The target is a DUF465 domain-containing protein from Rhizobiaceae.

Target sequence: MAHSLCYDVEHPASIDRMQAKGRDCHMTIEAHLATLEKKHGVLEQELHSALTQPSAQDVHIADIKRRKLRLKDEIQKIRSSTH

Starting binder: SREKFREMIEIVREMIRYAPEEDREDLSKIVDDIERSGELKFAIYLVHIANTIAIEAVRDDLVDLLSAIARRPGPSLEEAAEALREALEALRAQ

Co-folded model of the target and the binder:
């Protein structure tokens, strides 16, 4: 297709429409980042809770720690990709 | 190429079936927005969505695979699509 995107309205007269299309994708990616930050916070709470329970199994704690670390790495990678 | 971009979209949509139920609608919306944009520069976010799925599935082997693609400066769509296909096949096999 010769123009920029198959969904692009043929040269929208308003800069808002072009910016809104690109902004919608960026806003969706930012919403995903917010979700990952929330999941990371939840894992932090779960880890703290598990560490205060005498019966918590080491495998469970290790799984929480692994997911938390992997999620933090992913968040950082997405942030570096958004410029 | 646009063909590989479309292939990556299809693969990640299938991978979403392995995401936690509470995440599936939101992940699908992200994929839909990326597809609607048609911009190849957003293809890398398909790898990130797949990596999120691998993280929640506690599949460290898949996280290592997908993270390596995302870490590389300018991976080809061919390489990314291949990694996504390998990840989907691994999820299907479990």
């Amino acid at each position: 297709m010769a123009h920029s995107l198959c969904y692009d309205v043929e040269h929208p007269a308003s800069i808002d429409r072009m910016q809104a299309k690109g902004r919608d994708c960026h806003m969706t990616i930012e919403a995903h980042l917010a979700t990952l930050e929330k999941k990371h916070g939840v894992l932090e709470q779960e880890l703290h809770s598990a560490l205060t329970q005498p019966s918590a199994q080491d495998v469970h704690i290790a799984d929480i720690k692994r997911r938390k670390l992997r999620l933090k790495d992913e968040i950082q990678k997405i942030r570096s990709s958004t410029h | 190429s646009r063909e590989k971009f479309r292939e990556m979209i299809e693969i990640v949509r299938e991978m979403i079936r392995y995401a936690p139920e509470e995440d599936r609608e939101d992940l699908s919306k992200i994929v839909d927005d990326i597809e609607r944009s048609g911009e190849l520069k957003f293809a890398i976010y398909l790898v990130h969505i797949a990596n999120t799925i691998a993280i929640e599935a506690v599949r460290d082997d898949l996280v290592d695979l997908l993270s390596a693609i995302a870490r590389r400066p300018g991976p080809s769509l061919e390489e990314a699509a291949e990694a996504l296909r390998e990840a989907l096949e691994a999820l299907r096999a479990q």

All structures and outcomes here come from computational prediction, and none was measured.

## Variant 1: H48I

Swapping H48I, in the binder's third helix, gave a variant that scored below the starting design. H48 had hydrogen-bonded to the target's E74 and rested against E74, K77 and I78. With isoleucine there, the complex could no longer be modelled reliably. Isoleucine has no polar side-chain atoms to offer a glutamate, so the lost hydrogen bond is a plausible cause, though the change in shape may also have mattered. The starting design remained the current lead.

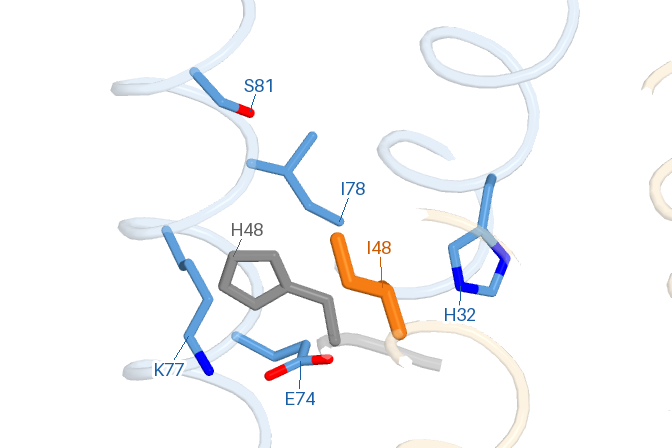
H48I with target residues H32, E74, K77, I78 and S81, showing the old side chain in gray, the new one in orange and the target's residues in blue. Here and below, any dashes link polar atoms that lie close in one sampled model; the discussion ignores those that don't recur across predictions.

## Variant 2: D60S

D60S, in the fourth helix, scored about level with the current lead and was not kept. The aspartate had formed salt bridges with the target's R66 and R70, whereas the short, neutral serine only grazed R66. Elsewhere, binder I49 lost contact with target H32. Those salt bridges looked valuable but seemed dispensable, perhaps because binder D64 offered R70 another acidic partner.

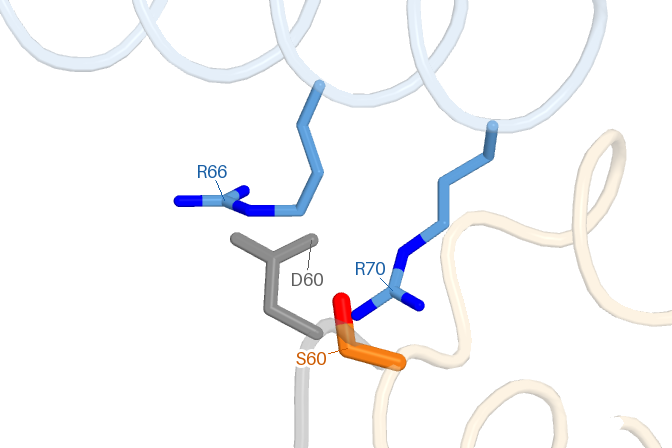
D60S with the target's R66 and R70.

## Variant 3: E39D

Shortening a loop residue with E39D made no real difference to predicted binding. Neither the glutamate nor the aspartate held a consistent contact with the target, and the charge stayed the same. Binder I34 picked up a contact with target C25, to no evident benefit, and the swap was dropped.

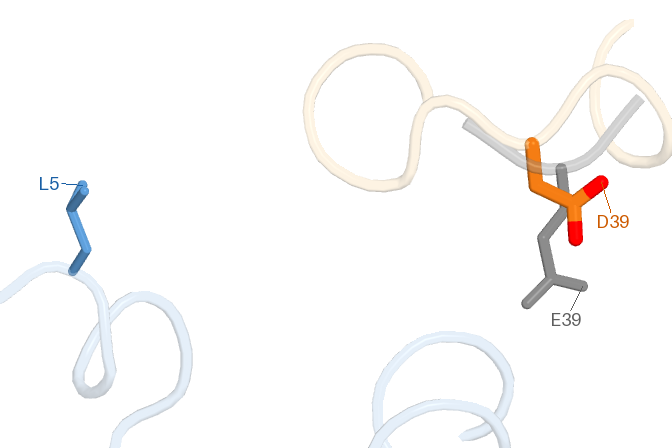
E39D with the target's L5.

## Variant 4: D23W + H48F

The double swap D23W + H48F was predicted to bind far more weakly than the current lead. D23, in the second helix, had made a salt bridge with the target's K39, while H48 had supplied the hydrogen bond to E74. The bulky aromatic replacements could recreate neither interaction, and the prediction gave no trustworthy binding arrangement. The blame cannot be divided between the swaps, although both hydrophobic replacements for H48 had now appeared in variants that scored lower.

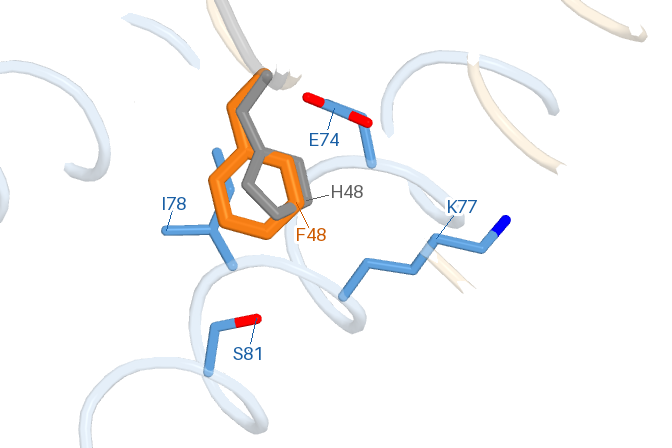
H48F with the target's E74, K77, I78 and S81, with the variant overlaid on the earlier design's pose.

## Variant 5: V63E

V63E, in the fourth helix, scored far below the current lead. The valine had lain against the target's R70, and with glutamate in its place the binder had no dependable position on the target.

An acid beside an arginine can sound attractive, but arginine also has a hydrocarbon stalk that suits a small nonpolar neighbor. Glutamate may have fitted that space poorly, while crowding more negative charge between the binder's D60 and D64.

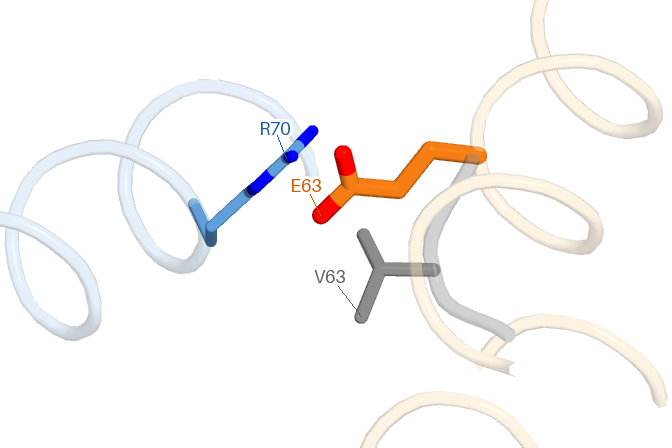
V63E with the target's R70, with the variant overlaid on the earlier design's pose.

## Variant 6: G38W

With G38W, predicted binding stayed roughly where it was. This loop position had no lasting contact with the target as either glycine or tryptophan. A large side chain has little to add when there is no surface within reach, and the current lead kept its glycine.

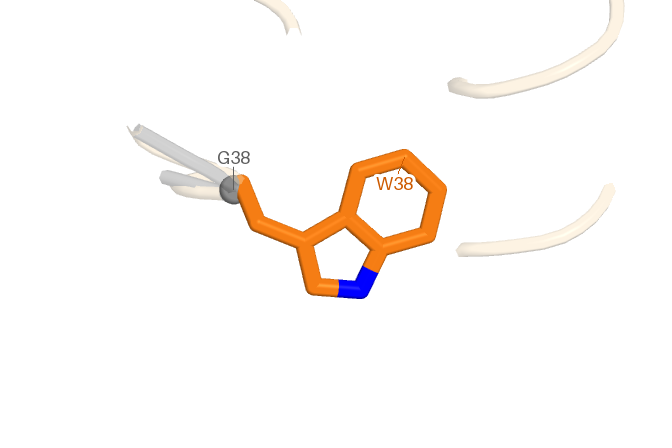
G38W, with the old binder overlaid on the new pose and no target residue near enough to draw.

## Variant 7: D33N

The second-helix swap D33N scored on a par with the current lead and was set aside. Aspartate had touched the target's T28 and hydrogen-bonded to it, and asparagine did the same. The two side chains are similar in size and both can accept a hydrogen bond, which suggests that this contact did not need a negative charge.

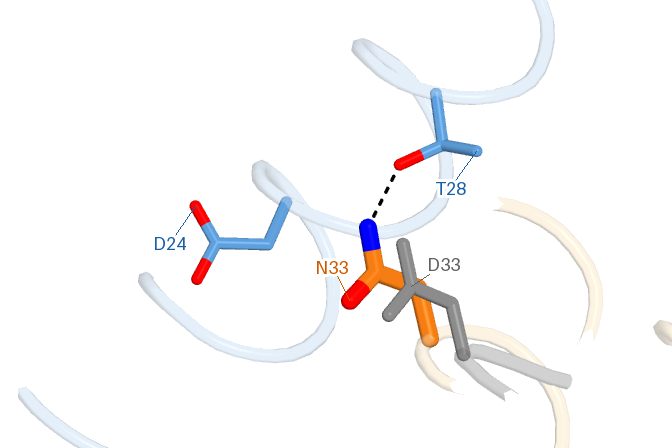
D33N with the target's D24 and T28.

## Variant 8: Y45F

Y45F, in the third helix, was predicted to bind more tightly and became the current lead. Tyrosine had sat against the target's I29, S81 and T82, with a hydrogen bond to the backbone of S81. Phenylalanine gave up that bond, kept the other contacts and also reached I78 in this model.

Removing the hydroxyl may have let the ring settle more comfortably by the isoleucines. A hydrogen bond at an interface is not automatically a gain, since its partners must give up water to form it.

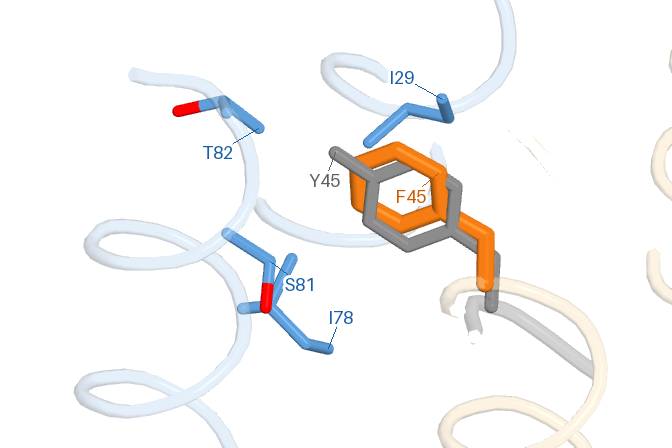
Y45F with the target's I29, I78, S81 and T82.

## Variant 9: T52H

T52H, also in the third helix, scored below the current lead. Threonine had both touched and hydrogen-bonded to the target's H32. Histidine still touched H32 and extended to L36 and K39, but the hydrogen bond was gone. The wider reach apparently did not make up for losing a small, well-placed polar group, so T52 stayed.

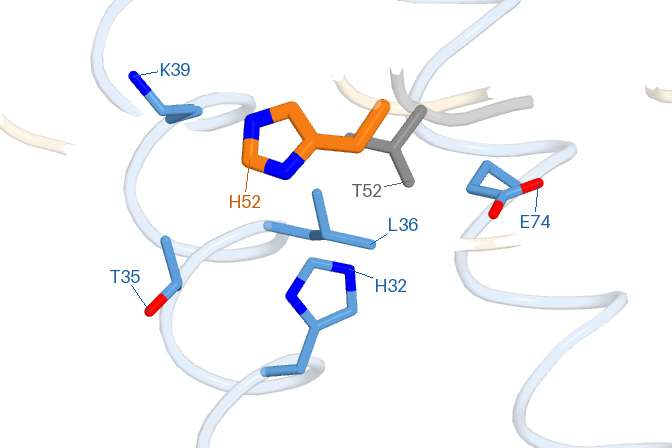
T52H with the target's H32, T35, L36, K39 and E74.

## Variant 10: D33E

Lengthening the acid with D33E gave a variant that scored above the current lead and replaced it. Aspartate's hydrogen bond to the target's T28 gave way to a simple contact between glutamate and T28, and the new side chain came near the similarly charged target D24.

Those contacts do not explain the gain. Glutamate generally suits a helix better than aspartate or asparagine does, which would fit both swaps at this position, but that remains an inference.

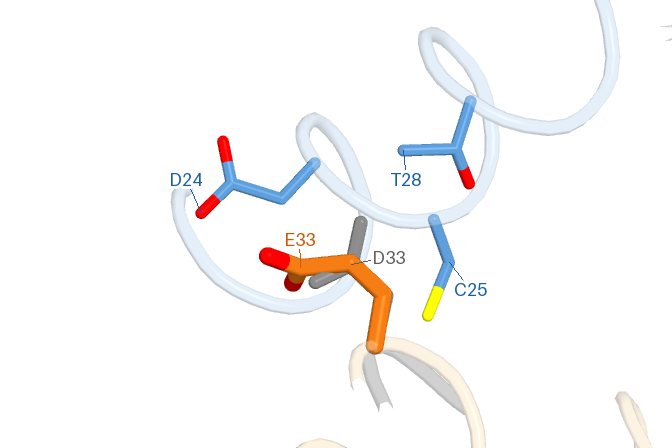
D33E with the target's D24, C25 and T28.

## Variant 11: V63I

The modest enlargement V63I was predicted to bind more weakly and was discarded. Isoleucine lay against the target's R70 just as valine had. However, binder E56 lost its salt bridge to target R67, and binder D60 no longer nestled against target R66. The extra bulk may have nudged this part of the interface apart. Together with V63E, this pointed to a site with little room for anything longer than valine.

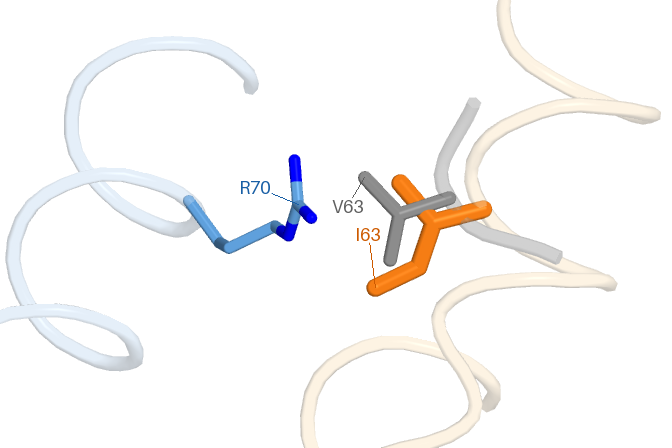
V63I with the target's R70.

## Variant 12: F45H

F45H scored below the current lead, so phenylalanine stayed. In the lead's model, F45 touched the target's I29, S81 and T82. Histidine touched I29 and I78 and hydrogen-bonded to H32, but left S81 and T82 behind. Binder H48 also lost a hydrogen bond it had been making to S81, and binder I49 and T52 lost their snug fit against H32.

The smaller, more polar ring seems to have unsettled its neighbors. Of the three rings tried here, the least polar fared best.

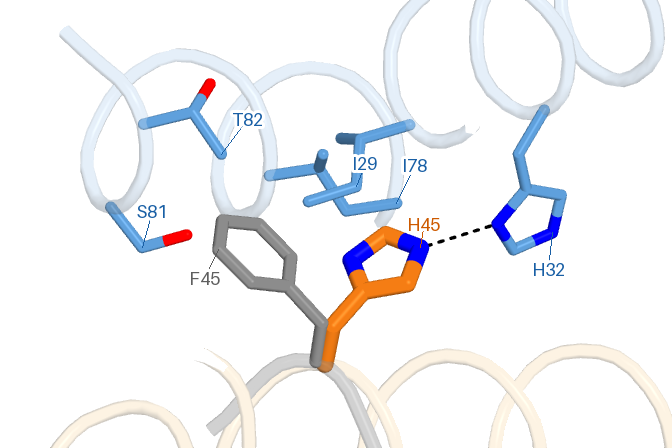
F45H with the target's I29, H32, I78, S81 and T82.

## Variant 13: I55M + D60M

Introducing methionines through I55M + D60M led to weaker predicted binding, and neither was kept. In the third helix, M55 touched the same target residues as isoleucine had: R70, L71 and E74. M60 lay along R66, R67 and R70 but could not reproduce aspartate's salt bridges. The bonds from binder H48 to target S81 and from binder E56 to target R67 also disappeared.

D60S had given up the same salt bridges with little effect, so their loss alone is an unlikely explanation. Methionine's length or flexibility at either position could have been responsible.

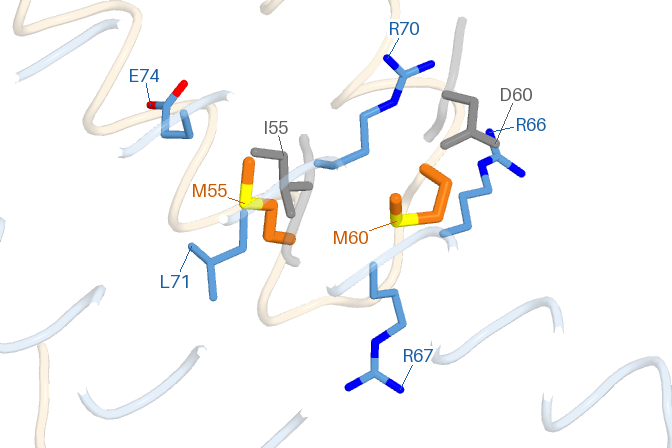
I55M + D60M with the target's R66, R67, R70, L71 and E74.

## Variant 14: V58E

V58E, in the loop between the third and fourth helices, was predicted to bind more tightly and took over as the current lead. Valine had only brushed the target's D63 and R66. Glutamate sat near D63, an acid beside an acid, so the direct contacts do not account for the result. A more general attraction to the target's nearby R66 and R67 is possible, though no salt bridge from E58 appeared.

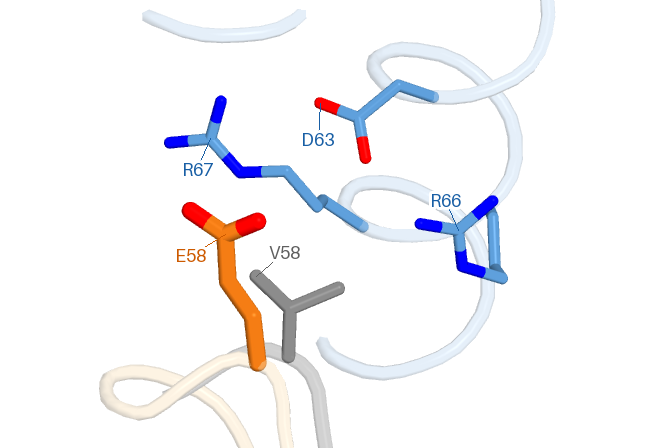
V58E with the target's D63, R66 and R67.

## Variant 15: D26N

Neutralizing a second-helix residue with D26N left the score about unchanged. Neither side chain engaged the target consistently, so the charge at this position seemed to matter little. The current lead retained D26.

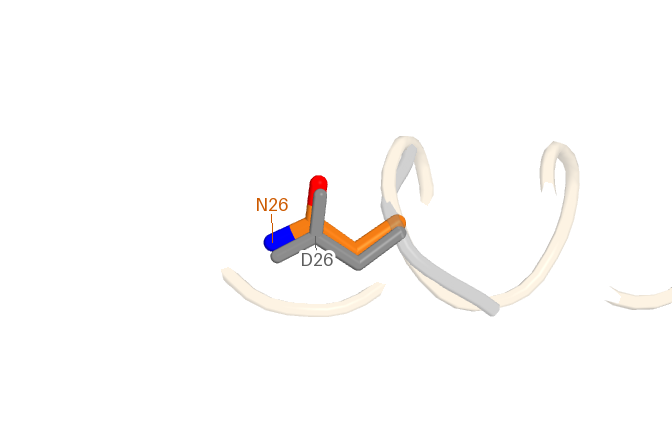
D26N, with no target residue near enough to draw.

## Variant 16: R71E

The charge reversal R71E, in the fourth helix, scored about the same as the current lead and was not carried forward. Arginine had placed a positive charge near the target's K77, while glutamate touched that lysine and formed a salt bridge with it. This looked like a textbook repair, but ion pairs exposed to water often contribute little, which may have been the case here.

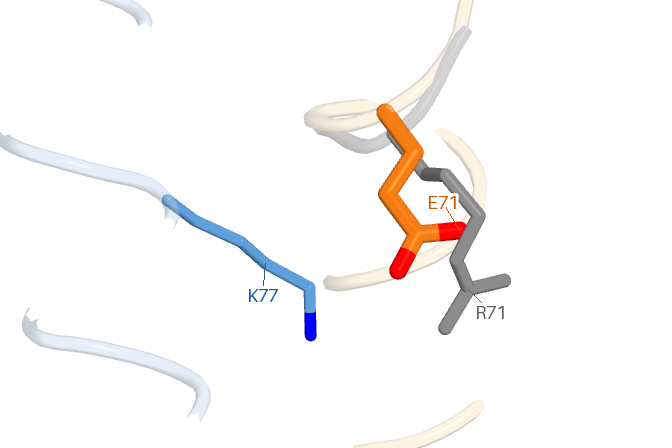
R71E with the target's K77.

## Variant 17: I30V + R71Q

The pair I30V + R71Q scored above the current lead, and both swaps were adopted. In the second helix, I30 had leaned on the target's H32, whereas the smaller valine met T28. Glutamine rested against K77 without arginine's repelling charge. Elsewhere, binder R36 gained a salt bridge to target D24, and binder S67 gained a hydrogen bond to K77.

These new contacts suggest a small adjustment across the interface. Neither swap was tested alone, so the credit belongs to the pair.

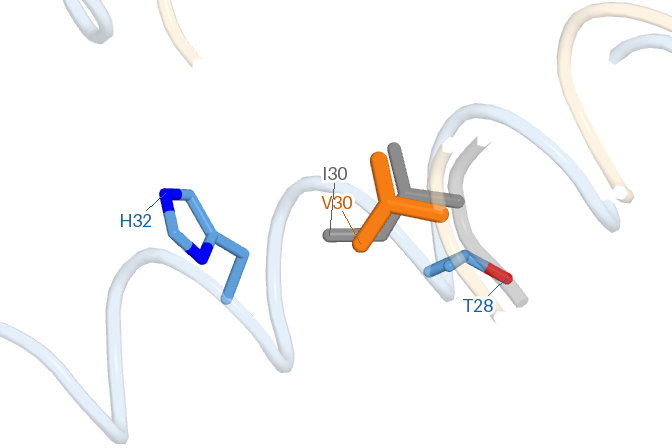
I30V with the target's T28 and H32.

## Variant 18: D23E + S67D

D23E + S67D was predicted to bind more weakly, leaving the current lead in place. E23 preserved the salt bridge to the target's K39 and lay more closely along that lysine. In the fourth helix, D67 traded serine's hydrogen bond with K77 for a salt bridge, but also came near the target's acidic E74. Repulsion there could have offset the new attraction, although a cost from D23E cannot be excluded.

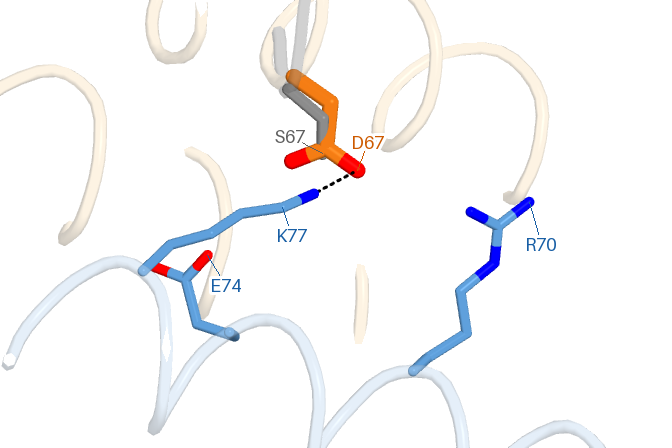
S67D with the target's R70, E74 and K77.

## Variant 19: F42L

F42L, in the third helix, scored below the current lead and was dropped. Phenylalanine had covered the target's G22, C25 and H26, while leucine made only glancing contact with C25. The salt bridge between binder R36 and target D24 was lost too. Leucine is also hydrophobic, so the broad, flat shape of the ring was probably what suited this surface.

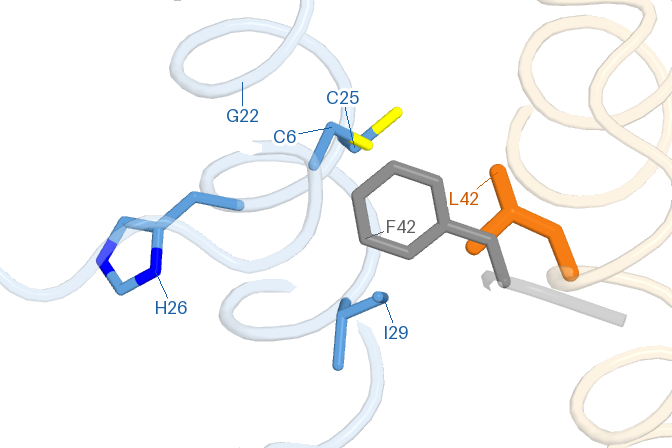
F42L with the target's C6, G22, C25, H26 and I29.

## The resulting design

The best design overall came from variant 17 and carried I30V + D33E + Y45F + V58E + R71Q. It scored far above the starting binder, and its interface was predicted with confidence.

Final binder: SREKFREMIEIVREMIRYAPEEDREDLSKVVDEIERSGELKFAIFLVHIANTIAIEAERDDLVDLLSAIAQRPGPSLEEAAEALREALEALRAQ

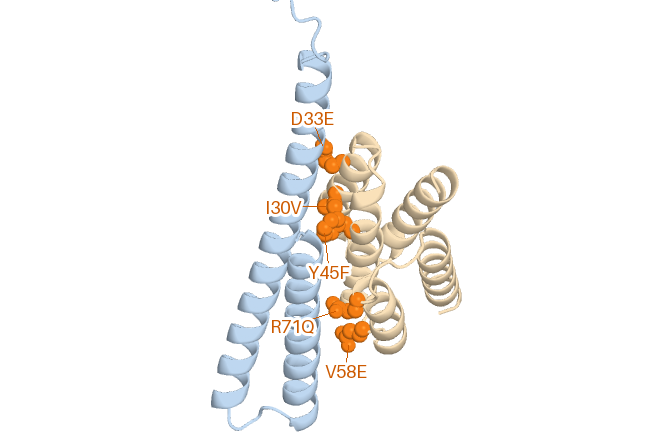
The final complex, with the target in pale blue, the binder in pale orange and side chains that differ from the start as orange spheres.

## What this target wants

The predictions favor an interface built around the binder's third helix. They prefer nonpolar aromatic rings at F42, over target G22, C25 and H26, and at F45, against target I29, I78, S81 and T82. Polar side chains suit H48, which bonds to target E74 and S81, and the small T52, which bonds to target H32. Binder I49, N51 and I55 complete this face, though none was varied alone.

In the fourth helix, the predictions favor a compact valine at position 63 against target R70. Toward the edges they favor glutamate at binder positions 33 and 58, for reasons the contacts leave unclear, and V30 together with Q71. Binder D23 and E56 pair with target K39, R36 with D24, and D60 and D64 with the arginine patch, but removing the salt bridges at position 60 or adding one at 71 changed little.

The changes to avoid, by these predictions, are a hydrophobic replacement for H48, a longer or charged side chain at 63, histidine at 45 or 52, and trading the ring at 42 for leucine. An acid at 67, close to target E74, also calls for caution.